# Design review: a helical minibinder for a Bhargavaea GAF domain

The site on this GAF domain-containing protein from Bhargavaea mixes two kinds of chemistry. Helical leucines and alanines offer a nonpolar surface, while nearby glutamate, arginine and lysine side chains are costly to remove from water. A binder has to cover the first without leaving the second short of polar partners.

Target sequence: MNEPTIYQNVIDTLRERLGFDFMALAMEDAPSGFSVRWRVASGNLNNRYRRIVLRSGRGIAGTVFKTGKPLLVPHVDPGRHVPIVLDYPIVNTEGLTSIAAVPLYDSGRVKGVLLGGYRGGRAEMTETHCLEMAAASASVPGFDGKELVSR

Starting 67-residue minibinder: QRRRSRRSLRAKRDQFRSQLQSVAERAKRRIAAAISDRAERRRWRRQIERAAEVFMPFMLDQLEQQQ

Predicted starting complex, target first:
Amino acid sequence: MNEPTIYQNVIDTLRERLGFDFMALAMEDAPSGFSVRWRVASGNLNNRYRRIVLRSGRGIAGTVFKTGKPLLVPHVDPGRHVPIVLDYPIVNTEGLTSIAAVPLYDSGRVKGVLLGGYRGGRAEMTETHCLEMAAASASVPGFDGKELVSR
Amino acid sequence: QRRRSRRSLRAKRDQFRSQLQSVAERAKRRIAAAISDRAERRRWRRQIERAAEVFMPFMLDQLEQQQ
Repeated sequence: MNEPTIYQNVIDTLRERLGFDFMALAMEDAPSGFSVRWRVASGNLNNRYRRIVLRSGRGIAGTVFKTGKPLLVPHVDPGRHVPIVLDYPIVNTEGLTSIAAVPLYDSGRVKGVLLGGYRGGRAEMTETHCLEMAAASASVPGFDGKELVSR
Repeated sequence: QRRRSRRSLRAKRDQFRSQLQSVAERAKRRIAAAISDRAERRRWRRQIERAAEVFMPFMLDQLEQQQ
């Protein structure tokens, strides 16, 4: 099993266990480290997420990478969240109505971002989902959770 | 007047802290319902507890923004 398949299997499993409509993993472009890409998605409507390239501070993944803080948008409302839709292309291309994103750490640095989302407006991401997703970092290969766990 | 305001802010923070502890307990219950393997459930519960400790400041900020 090669590395992309391992990530895909983990993200598929996590999406099903946590009950999300959509889940995706973003990682830095190595070796540059100047941009972030969505590497794996589960429940995706299409493959357009692969075309999204984010700089630090841009989009959901870029913002979480820069700040090291979770991002929670319980309800995406076009009238209230227009900047989010414009700056968060994954929300637009996948039709998400509720999102949460958490940083994934390796060696004390943010090295990835895990995003979960719902469609259809009936379900909303909560702080509970953020916590579950943060805990899930131990299941994603290549992330040690150093900011979350010390032995 | 000033002391009343400070006492009020402390009471609100204690309430939010209790709510965040409830969030962590709810997450542990949801995971326990979703996972049948006993060892895997224990690992997830530990990770949720650790995540709550690390993410508590960020989650408090999110709850305050919702208020």

All structures and binding effects described here are computed, and none has been measured.

The binder starts with two helices on the target. On helix 1, Val23 rests against the target's Glu127, Thr128 and Leu131, and Arg30 pairs with its Glu132. Helix 2 lays Trp44, Ile48, Ala51 and Phe55 across the nonpolar surface. Each round edits the current lead, the best design so far, and is compared with it.

## Round 1: Ile35Gln and Gln66His

Introduce Ile35Gln and Gln66His and what you get is a decline in predicted binding. In the binder, loop residue Ile35 only grazes target Arg17, and Gln66 has no steady partner. The variant cannot be placed reliably, so contacts do not explain the decline. Both edits are dropped.

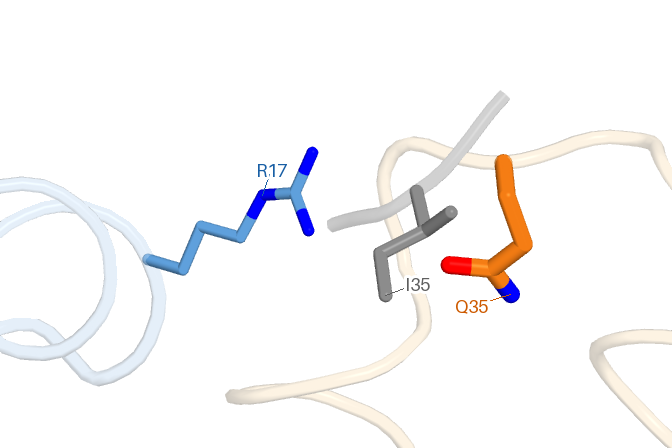
Ile35Gln near target Arg17, with the variant overlaid on the earlier pose, the old side chain gray, the new one orange and the target blue. Dashes in these pictures mark polar contacts in a single prediction; the text counts only contacts that most of the models share.

## Round 2: Phe58Gln

Under Phe58Gln, the predicted affinity moves upward. On helix 2, the phenylalanine lies against the target's Lys69 and Pro70; glutamine instead hydrogen-bonds to its Gly68 backbone and to Tyr105. This edge of the site seems better served by an amide that can satisfy polar groups. The edit is kept.

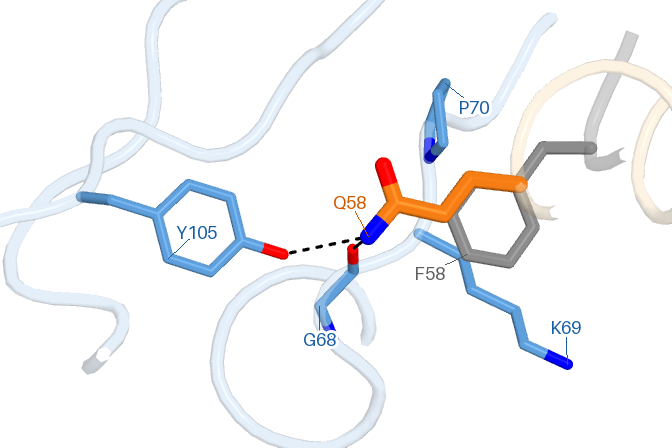
Phe58Gln with target Gly68, Lys69, Pro70 and Tyr105.

## Round 3: Trp44Phe and Ala51Met

For modeled binding, Trp44Phe with Ala51Met is very harmful. In the lead, Trp44 covers target Leu14, Ala135 and Ala136, while Ala51 meets target Ala134 and Ala135. The variant has no dependable pose. A smaller ring may leave a gap, or methionine may crowd the alanines, but the effects cannot be separated. Neither edit stays.

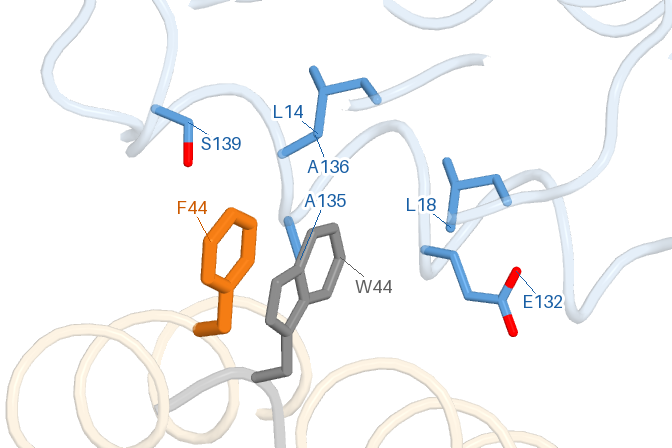
Trp44Phe among target Leu14, Leu18, Ala135 and Ala136.

## Round 4: Arg30Tyr

The modeling suggests that Arg30Tyr, versus the current lead, greatly loosens binding. The arginine ties two parts of the target together through a salt bridge to Glu132 and a hydrogen bond to the Leu18 backbone. Neutral, rigid tyrosine probably cannot do both jobs, though its placement is uncertain. Arginine remains.

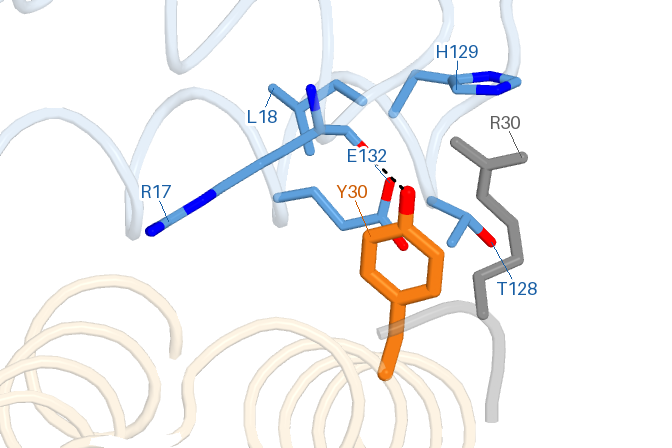
Arg30Tyr near target Arg17, Leu18 and Glu132.

## Round 5: Gln47Phe and Ala51Trp

Predicted binding with Gln47Phe and Ala51Trp worsens sharply. Binder Gln47 touches target Ala135 and Ala138 and hydrogen-bonds to the former's backbone, one helical turn from the binder's Ala51. No trustworthy complex emerges. Added bulk plausibly holds the helices apart, although neither ring can be blamed individually. The lead is unchanged.

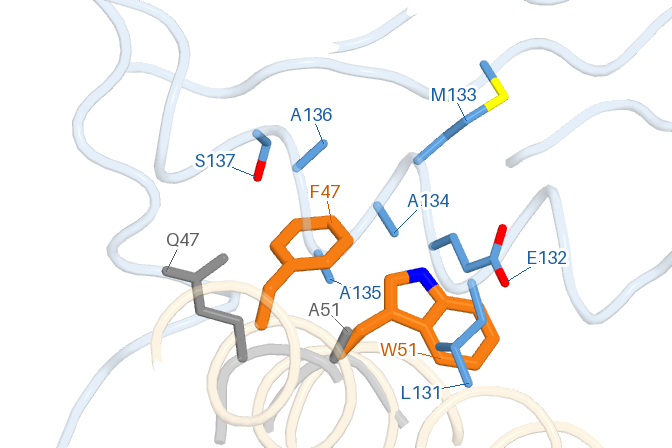
Gln47Phe and Ala51Trp overlaid on the earlier pose, beside the target stretch from Leu131 to Ser137.

## Round 6: Gln47Tyr and Val54Asn

Gln47Tyr and Val54Asn, along helix 2, strongly disfavor predicted binding. Tyrosine replaces the amide that bonds to target Ala135, while binder Val54 has no steady contact in this lead. Asparagine's poor fit to helices might contribute, but without a reliable pose the cause stays open. Both edits are discarded.

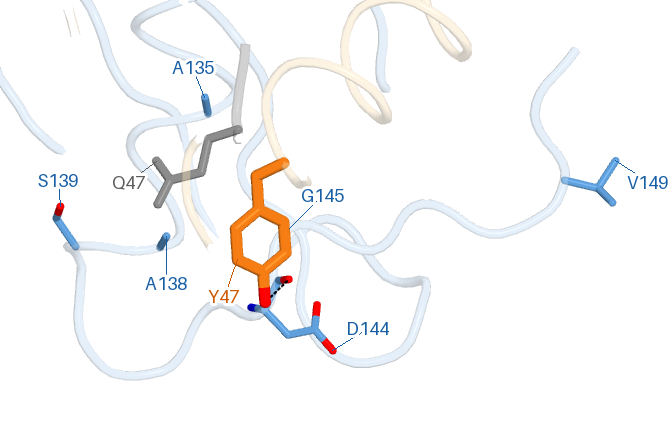
Gln47Tyr near target Ala135, Ala138 and Ser139.

## Round 7: Ala34Arg

Introduce Ala34Arg and you get an improvement in computed binding. From helix 1, alanine hardly reaches target Arg17. Arginine hydrogen-bonds to the target backbone at Glu16 and Arg17 and lies along Arg17 and Leu18, probably exploiting free carbonyls at the end of that helix. Binder Glu40 also gains packing against target Arg17, as does binder Trp44 against target Leu18. The edit is carried forward.

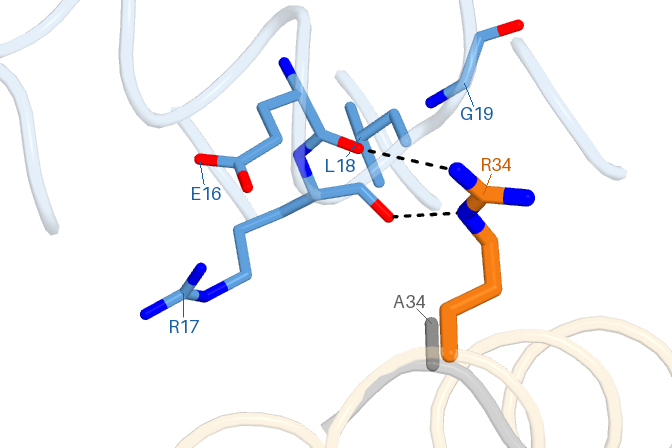
Ala34Arg with target Glu16, Arg17, Leu18 and Gly19.

## Round 8: Gln47Tyr and Gln65Trp

For predicted binding, Gln47Tyr with Gln65Trp is essentially inconsequential. Tyrosine touches target Ala135 and Ala138 as glutamine does, and binder position 65 stays unengaged. Neither is adopted. This tolerance casts suspicion on Val54Asn in round 6, although the lead has changed since then.

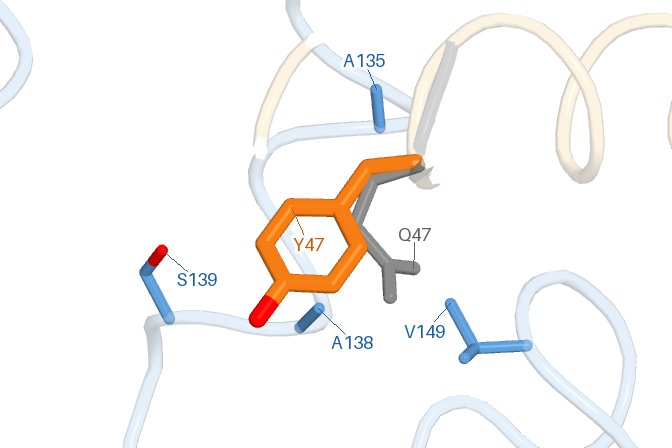
Gln47Tyr beside target Ala135, Ala138, Ser139 and Val149.

## Round 9: Phe16Arg, Ala52Leu and Gln62Asp

The modeled complex suggests that Phe16Arg, Ala52Leu and Gln62Asp together tighten binding. Two binder positions with little or no previous contact form salt bridges: Arg16 with target Glu127, and Asp62 with target Lys69. Binder Leu52 only brushes target Leu131, where alanine sits snugly, and binder Met59 loses target Glu127 and Cys130. The charge pairs plausibly outweigh the lost packing, but no edit is tested alone. All three are kept.

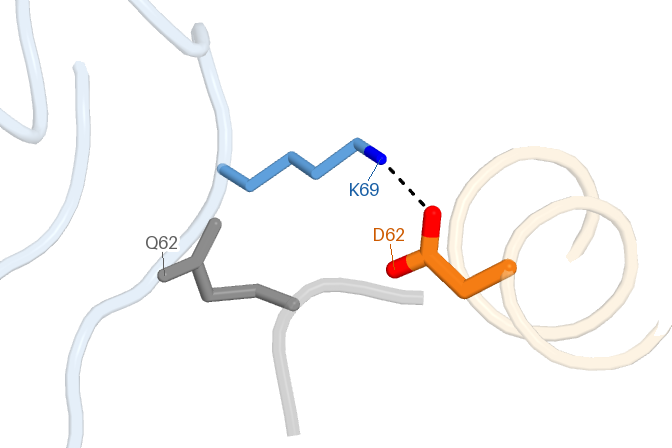
Gln62Asp with target Lys69, the old binder overlaid on the new pose.

## Round 10: Gln47Glu

Predicted binding with Gln47Glu roughly holds. Glutamate keeps the packing against target Ala135 and Ala138 but cannot donate the backbone hydrogen bond, while binder Arg26 gains contact with target Thr128. That hydrogen bond appears dispensable. The current lead stands.

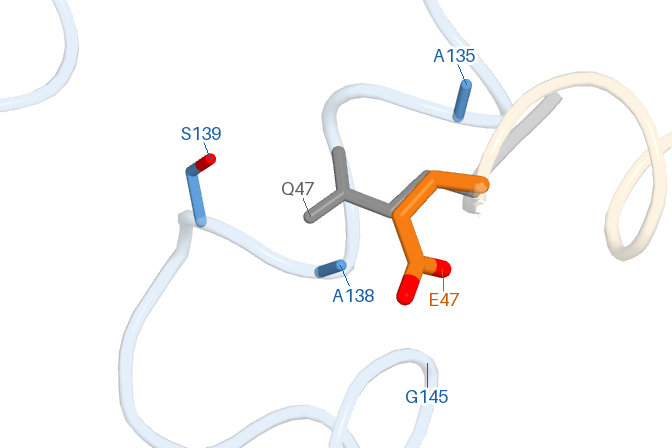
Gln47Glu beside target Ala135, Ala138, Ser139 and Gly145.

## Round 11: Val54Arg

Under Val54Arg, the computed affinity hardly moves. Valine has no steady partner here, and arginine merely skims target Tyr105, apparently too little to matter. Binder Gln47 also loses its hydrogen bond to target Ala135. Valine stays.

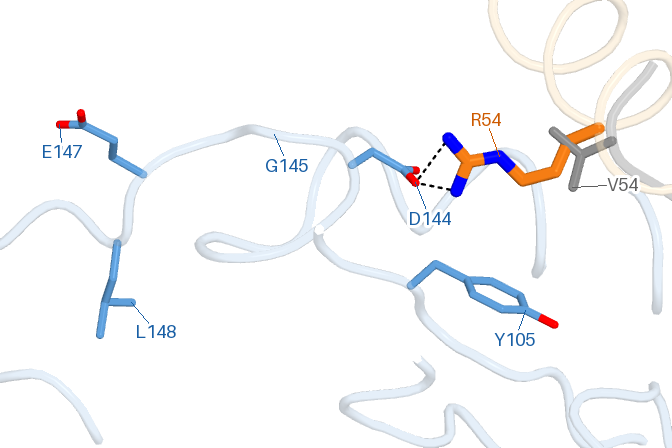
Val54Arg near target Tyr105, Asp144, Glu147 and Leu148.

## Round 12: Ala27Thr

Ala27Thr, within the binding face of helix 1, strongly disfavors modeled binding. Alanine sits against target Glu132, and threonine also touches target Leu131. However, two backbone hydrogen bonds disappear: binder Arg34 to target Glu16, and binder Gln47 to target Ala135. The branched side chain may act as a wedge, so an extra contact need not mean a better fit. The edit is rejected.

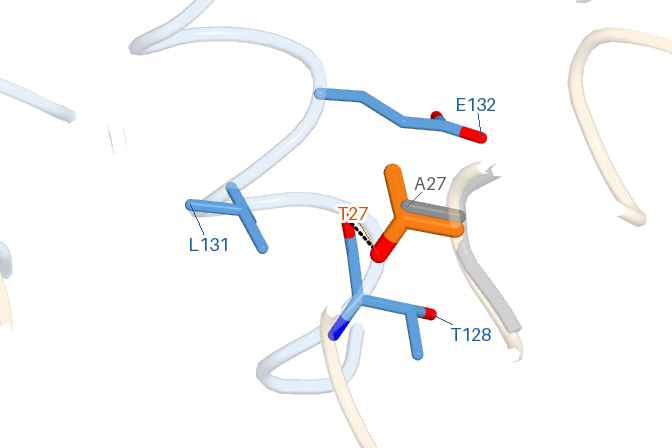
Ala27Thr against target Thr128, Leu131 and Glu132.

## Round 13: Arg34Lys

Introduce Arg34Lys and the result is a decline in expected binding. Lysine touches target Arg17 but makes neither of arginine's backbone hydrogen bonds, and binder Arg30 loses its bond to target Leu18. New packing by binder Arg26, Arg50 and Leu52 does not compensate. Arginine is retained, and its forked array of hydrogen-bond donors seems to matter beyond charge alone.

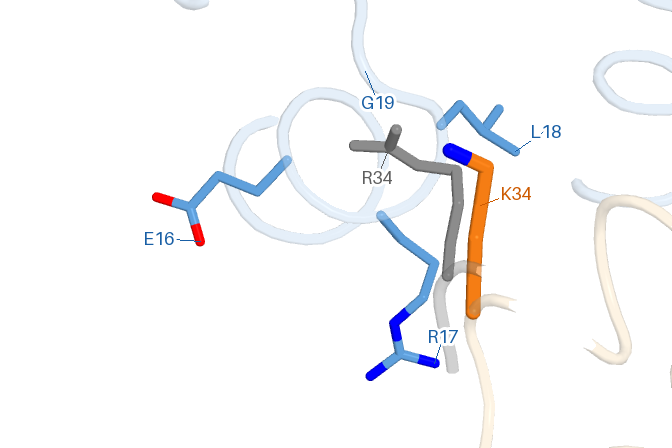
Arg34Lys with target Glu16, Arg17, Leu18 and Gly19.

## Round 14: Ser18Arg

For computed binding, Ser18Arg makes little difference. Neither side chain at this helix 1 position engages the target steadily, so the added charge presumably goes unused. Serine remains.

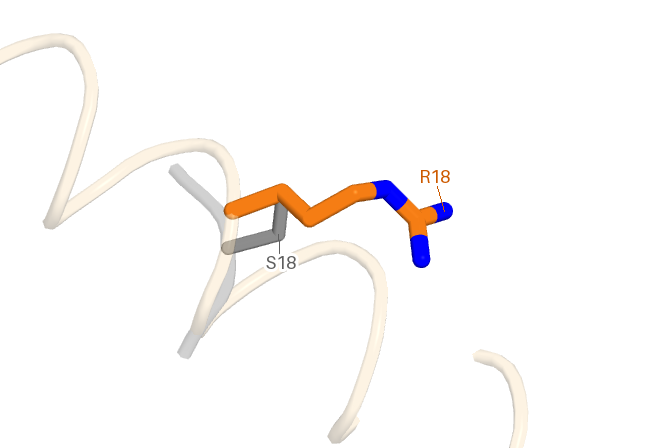
Ser18Arg, with no target residue close enough to draw.

## Round 15: Arg13Val

The modeled complex suggests that Arg13Val leaves binding about the same. This helix 1 position lacks a lasting target contact before and after, which probably explains the tolerance. The edit is not taken up.

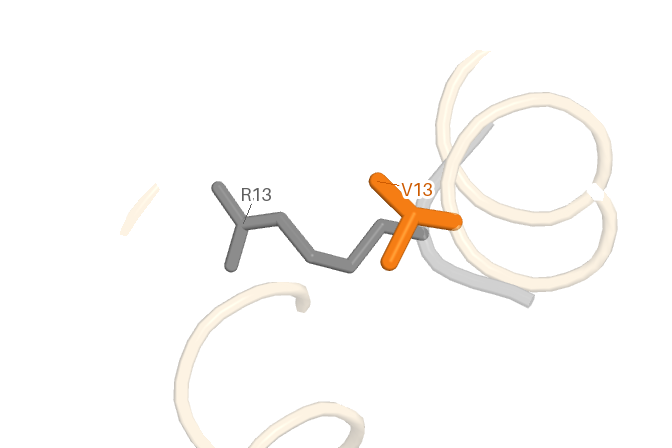
Arg13Val, with no target residue within drawing range.

## Round 16: Gln47Glu and Pro57Ala

Predicted binding with Gln47Glu and Pro57Ala improves. Glutamate again keeps its packing and gives up the hydrogen bond, while neither residue at binder position 57 holds a target contact. Binder Ala51 gains target Leu131 and binder Phe55 gains target Cys130, as binder Ile48 loses target Ala135.

Because Gln47Glu alone is neutral on this same lead, the gain points to Pro57Ala, by itself or in combination. Proline interrupts helical hydrogen bonding, so alanine may let helix 2 seat better. Both edits enter the current lead.

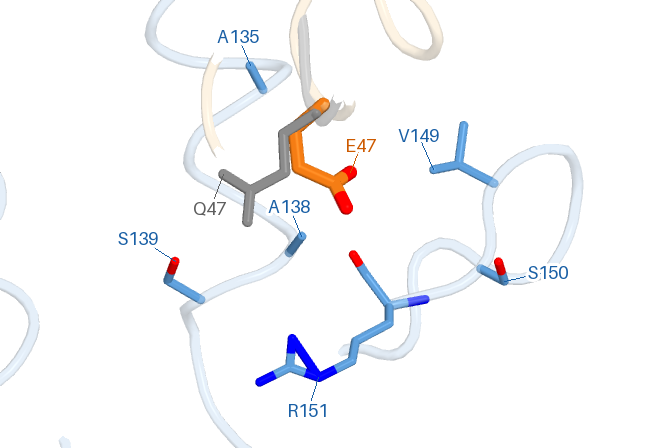
Gln47Glu near target Ala135, Ala138, Val149 and Arg151.

## Round 17: Val23Ser

Under Val23Ser, the modeled affinity stays about level. Serine gives up valine's contact with target Leu131 but hydrogen-bonds to target Glu127, with a backbone hydrogen bond to target Thr128 as well. Binder Leu20 gains target Glu127, while binder Ile48 and Ala51 lose nonpolar contacts. Polar gains may offset packing losses. The lead keeps valine.

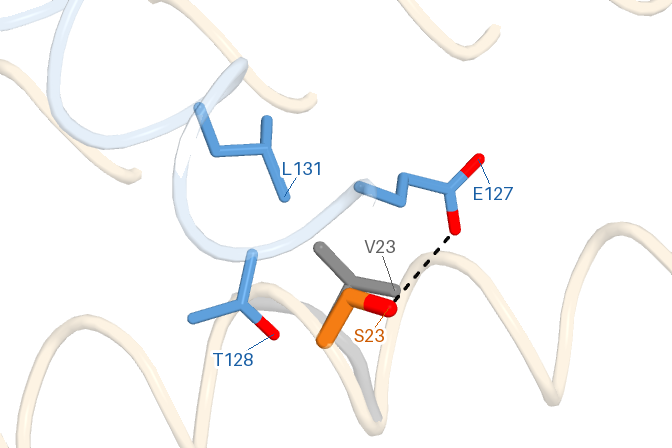
Val23Ser with target Glu127, Thr128 and Leu131.

## Round 18: Val23Ala

Val23Ala, within the binding region, has a roughly neutral influence on predicted binding. Alanine still touches target Glu127 and Thr128 and adds a backbone hydrogen bond to the latter. It loses target Leu131, and binder Ile48 and Ala51 shed the same contacts as with serine. Serine's hydroxyl thus looks unnecessary. The edit is not kept.

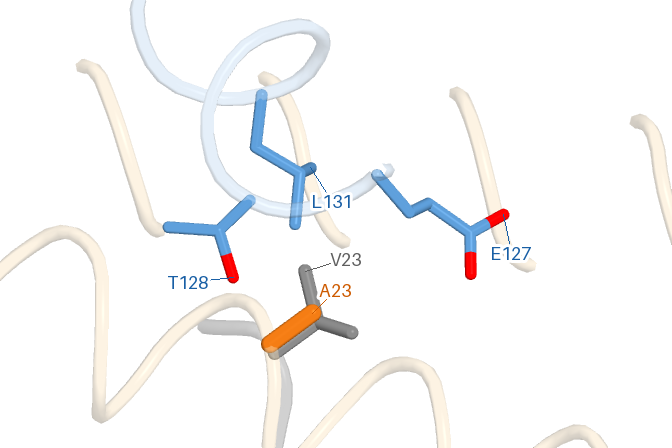
Val23Ala with target Glu127, Thr128 and Leu131.

## The final design

The best design is the lead from round 16, carrying Phe16Arg, Ala34Arg, Gln47Glu, Ala52Leu, Pro57Ala, Phe58Gln and Gln62Asp. Its predicted binding is far better than the starting design's, and its interface is modeled with confidence.

Final sequence: QRRRSRRSLRAKRDQRRSQLQSVAERAKRRIAARISDRAERRRWRREIERALEVFMAQMLDDLEQQQ

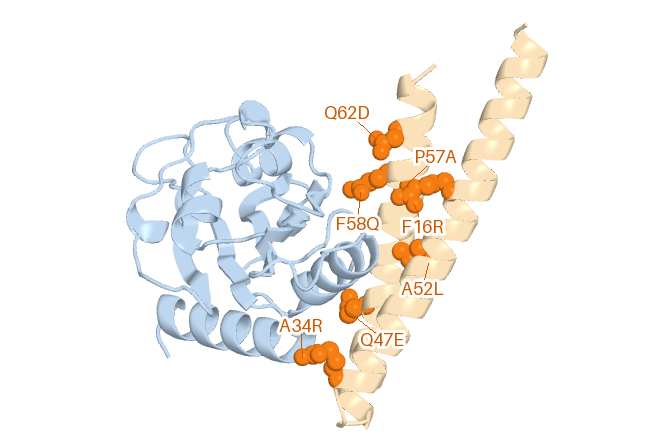
The final complex, with the target pale blue, the binder pale orange and side chains that differ from the start as orange spheres.

## What this target wants from a binder

The predictions favor a closely fitted nonpolar center. Binder Trp44 covers target Leu14, Leu18, Ala135 and Ala136, while binder Ile48, Ala51 and Phe55 gather around target Leu131. Binder position 27 favors alanine over threonine. Keeping position 51 small and tryptophan at 44 looks prudent, though that evidence comes only from paired edits.

Around this center, the models favor arginine at binder positions 30 and 34, both bonding to the target backbone and the first also pairing with target Glu132. They prefer glutamine to phenylalanine at binder position 58. Binder Arg16 and Asp62 supply matching charges for target Glu127 and Lys69, with support only as part of a combined change.

On the binder, position 23 accepts several small residues, position 47 accepts glutamine, glutamate or, in one setting, tyrosine, and the edits tried at 13 and 18 matter little. The predictions argue against adding bulk at the close-packed alanines 27 and 51, replacing either backbone-binding arginine and, probably, leaving a proline within helix 2.